Designing a Minibinder Against a DUF4189 Domain-Containing Protein

The target is a DUF4189 domain-containing protein from Nocardia.

Target sequence: MKKLTTTVLRVTLTAAIAGTLLGVSAGPAAADQDKWGAIAYSPSTGATGGARNYSTKARAERVAVDTCDKSDCRVMLNFVNKCGAVARASDNSWSWGRGPTRADATANAIGAATGRNPQIKQSVCTD
Starting binder sequence: SKEEAIERGLRQARKFIKKNGPLSFEQFRERMRAFLRASEVFSEEELDAIFSDDEEMRELWRSL

A model of the two together, with the target as the first chain:
Amino acid sequence: MKKLTTTVLRVTLTAAIAGTLLGVSAGPAAADQDKWGAIAYSPSTGATGGARNYSTKARAERVAVDTCDKSDCRVMLNFVNKCGAVARASDNSWSWGRGPTRADATANAIGAATGRNPQIKQSVCTD
Amino acid sequence: SKEEAIERGLRQARKFIKKNGPLSFEQFRERMRAFLRASEVFSEEELDAIFSDDEEMRELWRSL
Repeated sequence: MKKLTTTVLRVTLTAAIAGTLLGVSAGPAAADQDKWGAIAYSPSTGATGGARNYSTKARAERVAVDTCDKSDCRVMLNFVNKCGAVARASDNSWSWGRGPTRADATANAIGAATGRNPQIKQSVCTD
Repeated sequence: SKEEAIERGLRQARKFIKKNGPLSFEQFRERMRAFLRASEVFSEEELDAIFSDDEEMRELWRSL
């Protein structure tokens, strides 16, 4: 067990020295509508609600609050054509992040936390 | 991948230090565990094993 854990960590420590950059950009993006998402939270209960793939910011926000389903639910963030995430620390403070992937959004939400032991409470991505 | 998750966590820790000042070892351990848990590529047992080895965690921490 200890050696397996050590192997995973050591592979990371030999981190990339070779810098490679490949700018890969596909042709023109599809001309489809923006897809909105939102995440709402309840400060009193810690409940969350998410919404994804709505045509407007306002609809995404309304759905997120409705999904959160507490009287004090409010929007923490909205986002378009990407992912969002929210985290809560042990002192009940909140933080959030956006990113092109769920991994980026959740990392950004935890990275923004100033309280101890932040934990992801909700993450949402648009298609 | 597990390697990508670890690198992402280290990058976020460096970013935090630039903005907010140094992390203690305990703060680094907590934040790193939160990053790896959020990545969803480690089980809780794997996280327990990784974070039981203080020597390697201190090496990472010192590299920041």

Every structure and every effect on binding below is a computed estimate, presumably a reasonable one, and none was measured in a laboratory.

1. The starting design was the first incumbent, and its first variant carried three edits: Arg8 to Phe, Ser24 to Pro and Phe35 to Tyr. Binder Arg8, in helix 1, lay against target Ala103 and Ala107 and formed a salt bridge with Asp104. Ser24, in a loop, had no steady target contact. Phe35, in helix 2, covered Ala107, Ile110 and Gly111. The variant came out ahead in the prediction and became the incumbent. Phe8 kept both alanines but gave up the salt bridge, and Tyr35 kept Ala107 and Ile110. The pose shifted: binder Phe16 gained contact with Gly111, while Gln12 lost its hydrogen bond to Asn108 and Arg31 lost the one to the backbone of Gly111. A nonpolar ring at 8 may suit the alanine surface, but the three edits cannot be separated.

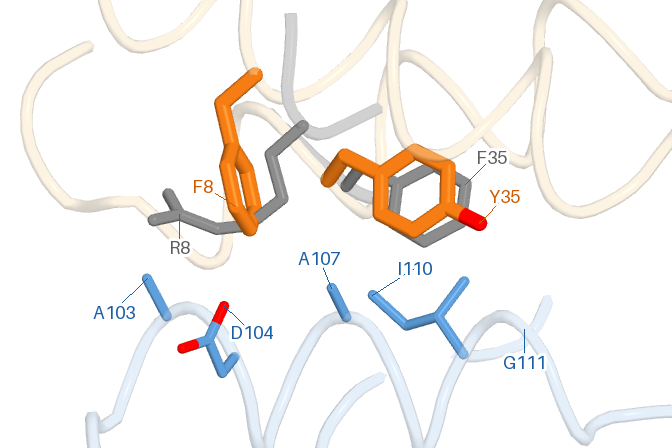
Arg8 to Phe and Phe35 to Tyr, with the old side chains in gray, the new ones in orange and target residues Ala103, Asp104, Ala107, Ile110 and Gly111 in blue. Here and below, any dashes link polar atoms that lie close in one sampled model; some don't hold up in repeat predictions, and the text doesn't count them.

2. The next variant combined Phe8 to Trp, Arg31 to Glu and Asp53 to Met. Phe8 rested on target Ala103 and Ala107. Arg31, in helix 2, used its side chain to hydrogen-bond the backbone of Ile110 and Ala113, and Asp53, in a loop, had no steady partner on the target. Computed binding went far down, and the incumbent stayed. The model could not place the variant reliably, so no new contacts can be read. Reversing the charge at 31 may have cost those hydrogen bonds, though the edits were tested only together.

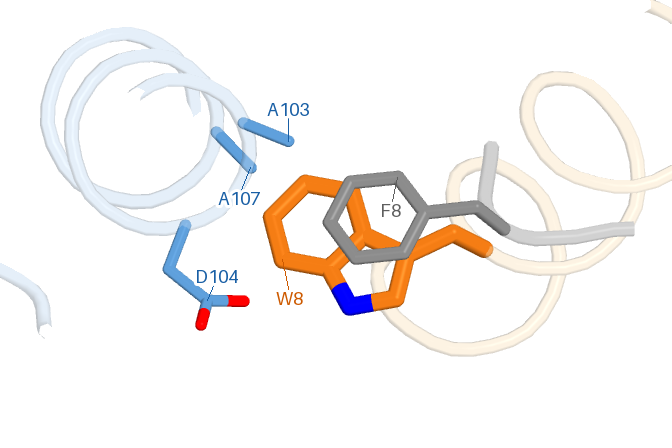
Phe8 to Trp, with the variant laid onto the earlier design's pose, near target Ala103, Asp104 and Ala107.

3. Here the edits were Phe8 to Met, Phe16 to Ser and Glu30 to Tyr. Phe8 still covered Ala103 and Ala107, and Phe16, also in helix 1, lay on Gly111. Glu30, in helix 2, made a salt bridge with target Arg116, hydrogen-bonded the backbone of Asn117 and touched that residue as well. In the prediction this variant fell far behind the incumbent, which was kept. No dependable binding pose emerged. One likely factor was the loss of the negative charge facing Arg116, but the edits at 8 and 16 could have contributed too.

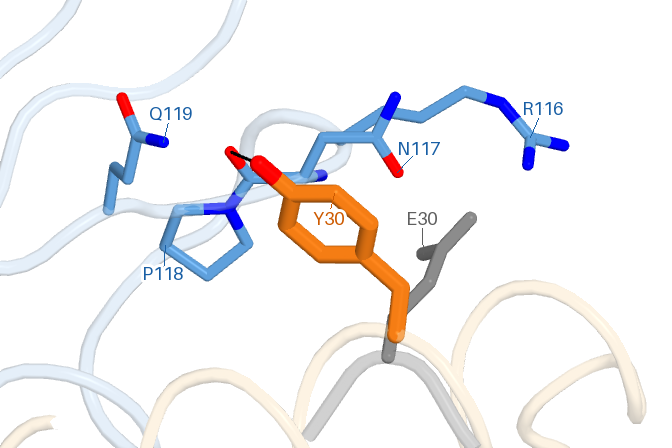
Glu30 to Tyr, with target residues Arg116, Asn117, Pro118 and Gln119.

4. Three edits away from the main contacts followed: Phe42 to Tyr, Ile50 to Val and Ser52 to Ala. Phe42 sat in a loop and Ser52 in helix 3, neither with a steady target contact. Ile50, also in helix 3, only grazed target Thr6. The incumbent held its place, because computed binding dropped by a wide margin and the predicted pose was unreliable. The contacts do not explain so large a fall from such modest changes.

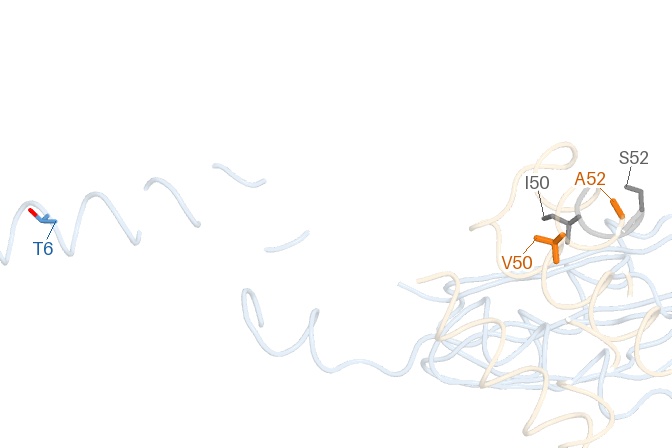
Ile50 to Val and Ser52 to Ala, with target residue Thr6.

5. This variant had a single edit, Tyr35 to Gln. Tyr35, in helix 2, lay over target Ala107 and Ile110. The variant came out far behind, and the incumbent was unchanged. The model settled on no clear pose for Gln35. With nothing else altered, the loss can be assigned to this position, and the missing aromatic ring is a plausible cause.

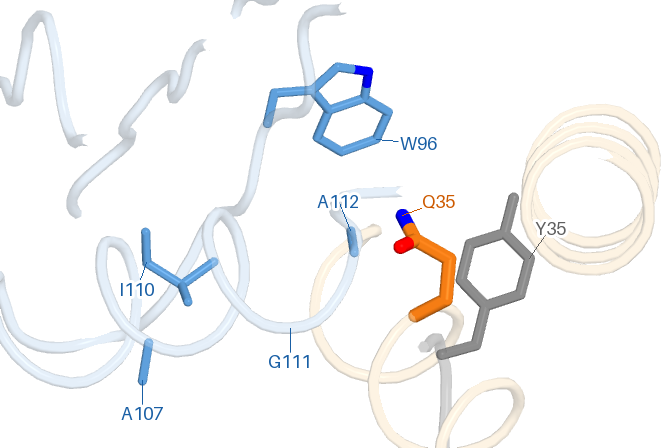
Tyr35 to Gln, with target residues Trp96, Ala107, Ile110, Gly111 and Ala112.

6. Gly9 to Ala, in helix 1, was joined by Ser52 to Ala, in helix 3, and Glu59 to Arg, in helix 4. None of the three original residues had a steady target contact. Computed binding went far up, and this variant replaced the incumbent. The new residues had no steady target contacts either, so the interface does not account for the gain. Ala generally favors a helix more than Gly does, which may have helped, but the trial does not show which edit mattered.

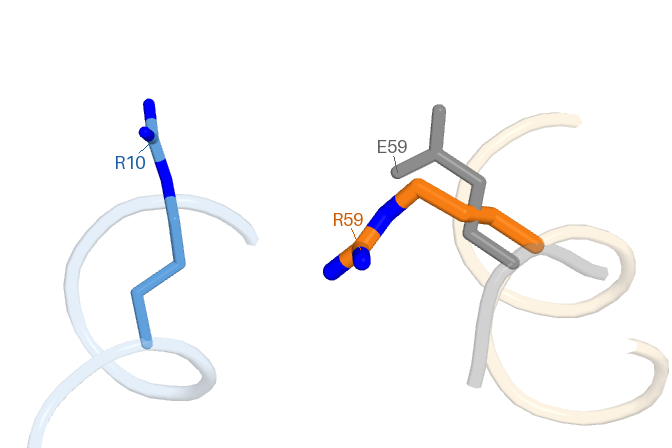
Glu59 to Arg, with target residue Arg10.

7. Against the new incumbent came Glu26 to Trp, Arg37 to Tyr and Glu56 to Leu. Glu26, in helix 2, brushed target Arg116. Arg37, in the same helix, hydrogen-bonded Gln119, and Glu56, in helix 4, made marginal contact with Thr5. The prediction put the variant far behind, so it was not carried forward. Its placement on the target was too uncertain to interpret. Each edit removed a charge, and that may have weakened a partly polar interface, though no single edit can be blamed.

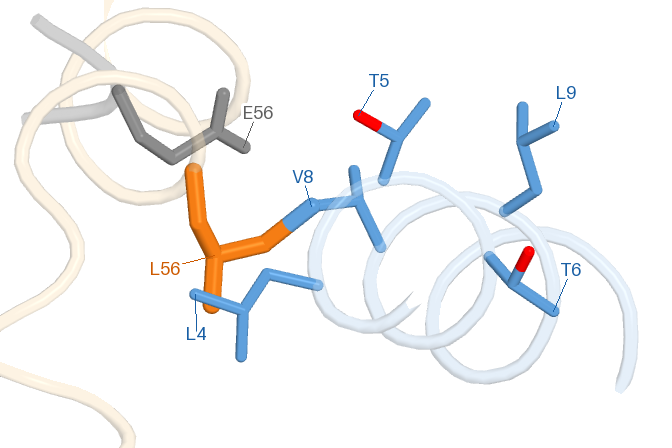
Glu56 to Leu, with target residues Leu4, Thr5, Thr6, Val8 and Leu9.

8. The edits were Glu7 to Gln, Ala34 to Phe and Arg37 to Glu. Glu7, in helix 1, had no steady target contact. Ala34, in helix 2, sat against target Ile110, and Arg37 held its hydrogen bond to Gln119. Once more the incumbent survived, with computed binding for the variant far down and no trustworthy pose. Phe is much larger than Ala and may not have fitted beside Ile110, but the change at 37 is an equally open explanation.

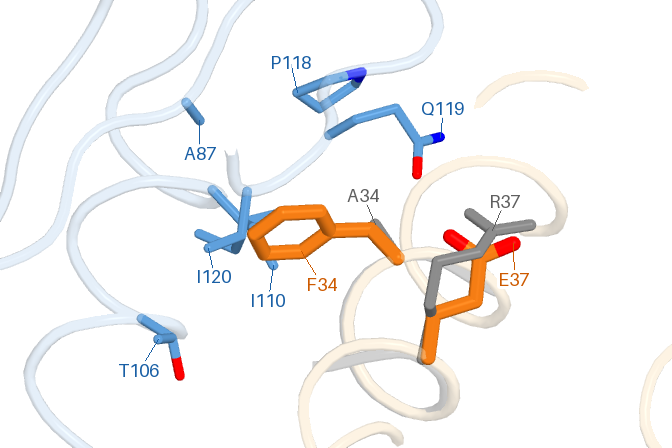
Ala34 to Phe and Arg37 to Glu, with the variant laid onto the earlier design's pose, near target Ala87, Thr106, Ile110, Pro118, Gln119 and Ile120.

9. Gln27 to Trp, Arg31 to Phe and Ile50 to Tyr were tried together. Gln27, in helix 2, lay on target Arg116, Arg31 hydrogen-bonded the backbone of Ile110 and Ala113, and Ile50 now had no steady target contact. The variant trailed the incumbent by a large margin in the prediction and was dropped. Its pose could not be trusted. Phe cannot replace the side-chain hydrogen bonds of Arg31, a likely contributor among three untested possibilities.

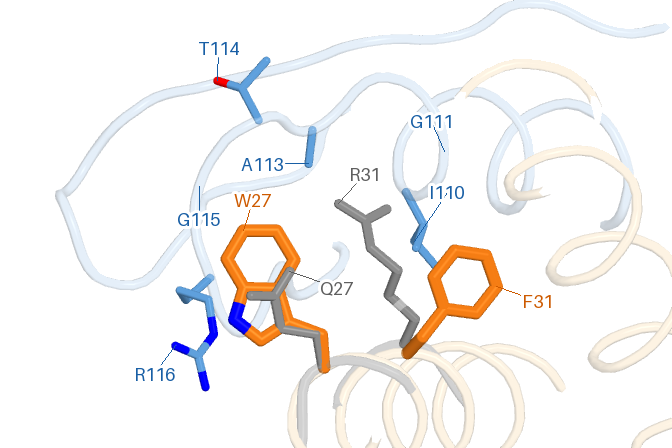
Arg31 to Phe and Gln27 to Trp, with the variant laid onto the earlier design's pose, near target Ile110, Gly111, Ala113, Thr114, Gly115 and Arg116.

10. Ala34 to Leu was tested alone. Ala34 was still the small helix 2 residue against target Ile110. Computed binding went far down, leaving the incumbent in place, and the model offered no firm position for Leu34. Leu is nonpolar like Ala but bulkier, so limited space is the simplest inference.

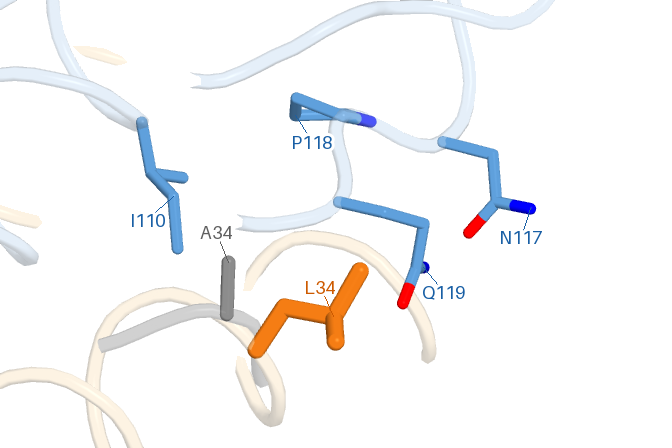
Ala34 to Leu, with target residues Ile110, Asn117, Pro118 and Gln119.

11. Next came Glu30 to Ala, Ala38 to Val and Glu56 to Lys. Glu30 paired with target Arg116 and both hydrogen-bonded and touched Asn117. Ala38, in helix 2, lay on Thr106, and Glu56 had only slight contact with Thr5. This variant also came out far behind, and the incumbent remained. No confident arrangement was predicted. Ala30 has no charge to offer Arg116, which may explain part of the loss, although the other two edits were not tested separately.

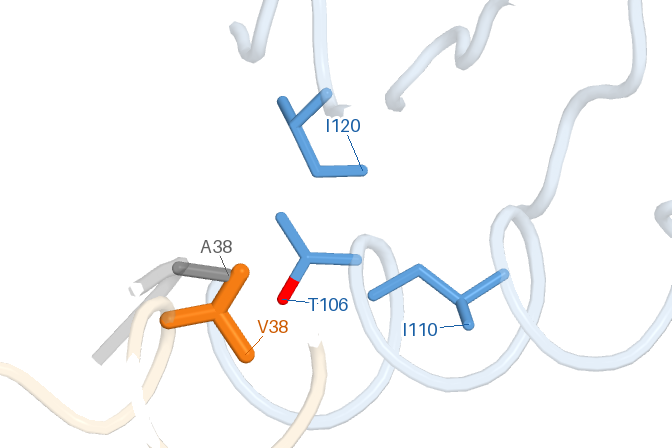
Ala38 to Val, with target residues Thr106, Ile110 and Ile120.

12. A single edit, Lys18 to Glu, reversed a charge in helix 1. Lys18 had no steady target contact. The variant came out ahead in the prediction and became the incumbent. Glu18 had no steady target contact either. The gain belongs to this edit, but the contacts do not explain it.

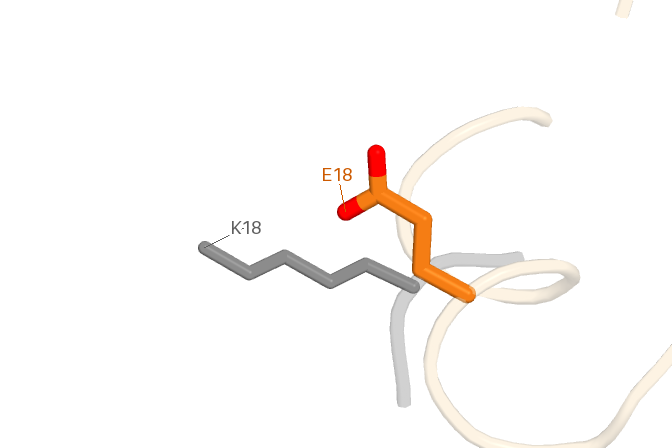
Lys18 to Glu, where no target residue is close enough to be drawn.

13. Three helix 2 edits were made at once: Ala34 to Glu, Tyr35 to Leu and Ala38 to Ser. Ala34 lay against target Ile110, Tyr35 covered Ala107 and Ile110, and Ala38 lightly touched Thr106, Ile110 and Ile120. Computed binding fell a long way, so the incumbent was retained, and the new side chains had no reliable placement. Glu34 is both larger than Ala and charged, a poor match for Ile110, but its share of the loss is unknown.

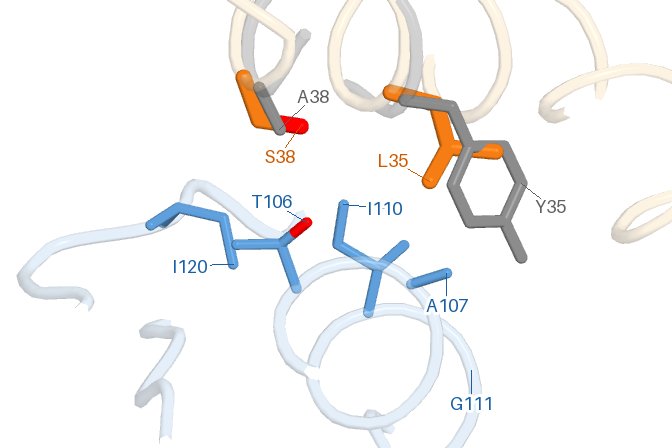
Ala38 to Ser and Tyr35 to Leu, with the variant laid onto the earlier design's pose, near target Thr106, Ala107, Ile110, Gly111 and Ile120.

14. Leu23 to Ile was a small change in a loop, at a residue with no steady target contact. The variant came out behind, by a plain rather than a large margin, and the incumbent stood. Ile23 made no steady target contact, yet the pose shifted. The listed contacts give no reason for this.

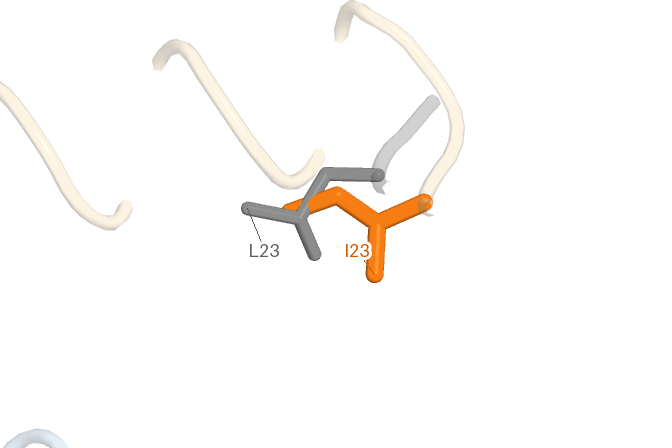
Leu23 to Ile, where no target residue is close enough to be drawn.

15. Tyr35 to Ile was tested on its own, with Tyr35 still lying over target Ala107 and Ile110. The prediction placed the variant far behind, and the incumbent was kept. Ile35 had no dependable pose. Ile is nonpolar but has no ring, so greasiness alone was apparently not enough here.

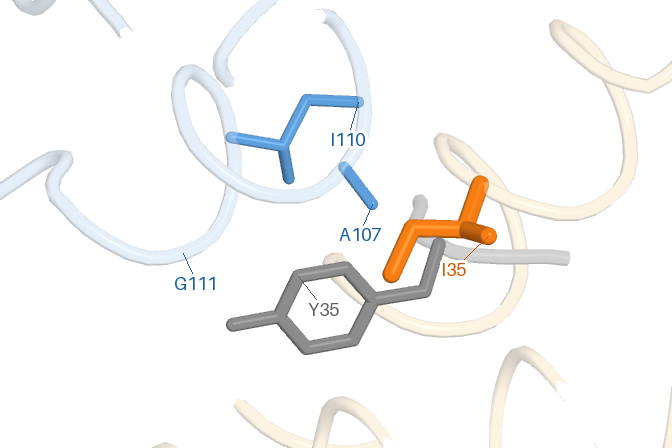
Tyr35 to Ile, with target residues Ala107, Ile110 and Gly111.

16. Phe16 to Lys, also a lone edit, altered the helix 1 residue that covered target Gly111. Computed binding went far down, and the incumbent was not replaced. This time contacts could be read: the Lys16 side chain hydrogen-bonded the backbone of Gly111, and the pose shifted. That bond evidently did not make up for the loss of the nonpolar aromatic ring.

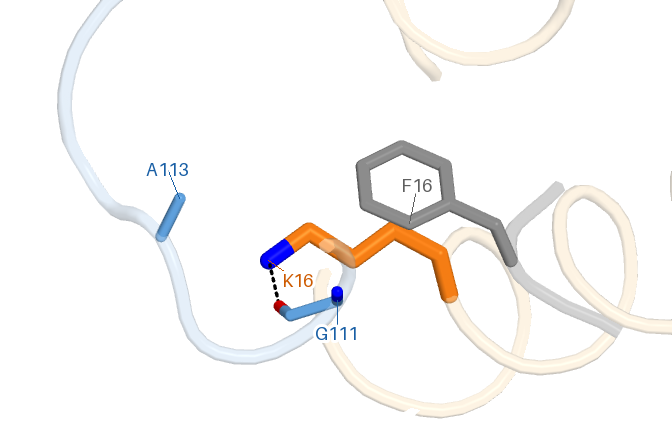
Phe16 to Lys, with target residues Gly111 and Ala113.

The overall best was therefore the Lys18 to Glu variant, which also carried Phe8, Ala9, Pro24, Tyr35, Ala52 and Arg59. Its computed binding was far above that of the starting design.

Final binder sequence: SKEEAIEFALRQARKFIEKNGPLPFEQFRERMRAYLRASEVFSEEELDAIFADDEEMRRLWRSL

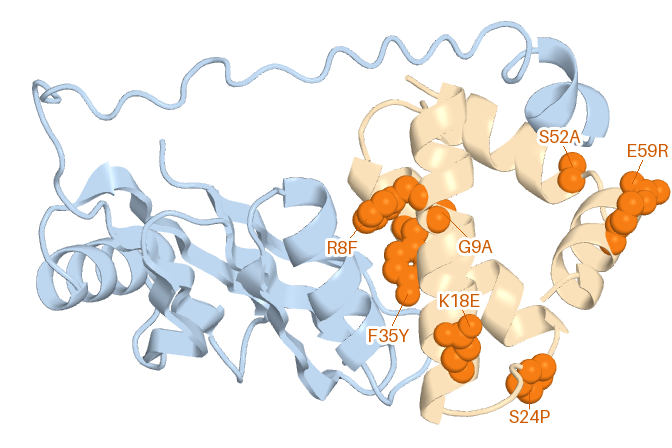
The whole final complex, with the target in pale blue, the binder in pale orange and the side chains that differ from the start as orange spheres.

What this target wants from a binder, as far as the predictions go, is a nonpolar center with polar contacts around it. The clearest evidence concerned binder positions 35, 16 and 34. Position 35, over target Ala107 and Ile110, favored an aromatic residue: Phe and Tyr both appeared in incumbents, while Gln and Ile each failed alone. Position 16, over Gly111, favored Phe, and Lys was a poor substitute despite its hydrogen bond. Position 34, against Ile110, favored small Ala, since Leu alone cost a great deal and the larger Phe and Glu fell in combinations.

Other preferences are less certain because the edits came in groups. Phe8 suited Ala103 and Ala107 in the best design, and variants with Trp or Met there fell behind. Glu30 opposite Arg116, Arg31 on the backbone of Ile110 and Ala113, and Arg37 on Gln119 are best kept, because every variant that replaced one of them lost heavily. The predictions favor avoiding bulk at 34, ringless side chains at 35 and the loss of charge at 30, 31 or 37. Positions without target contacts also deserve testing: Glu18 helped and Ile23 hurt, for reasons the interface did not reveal.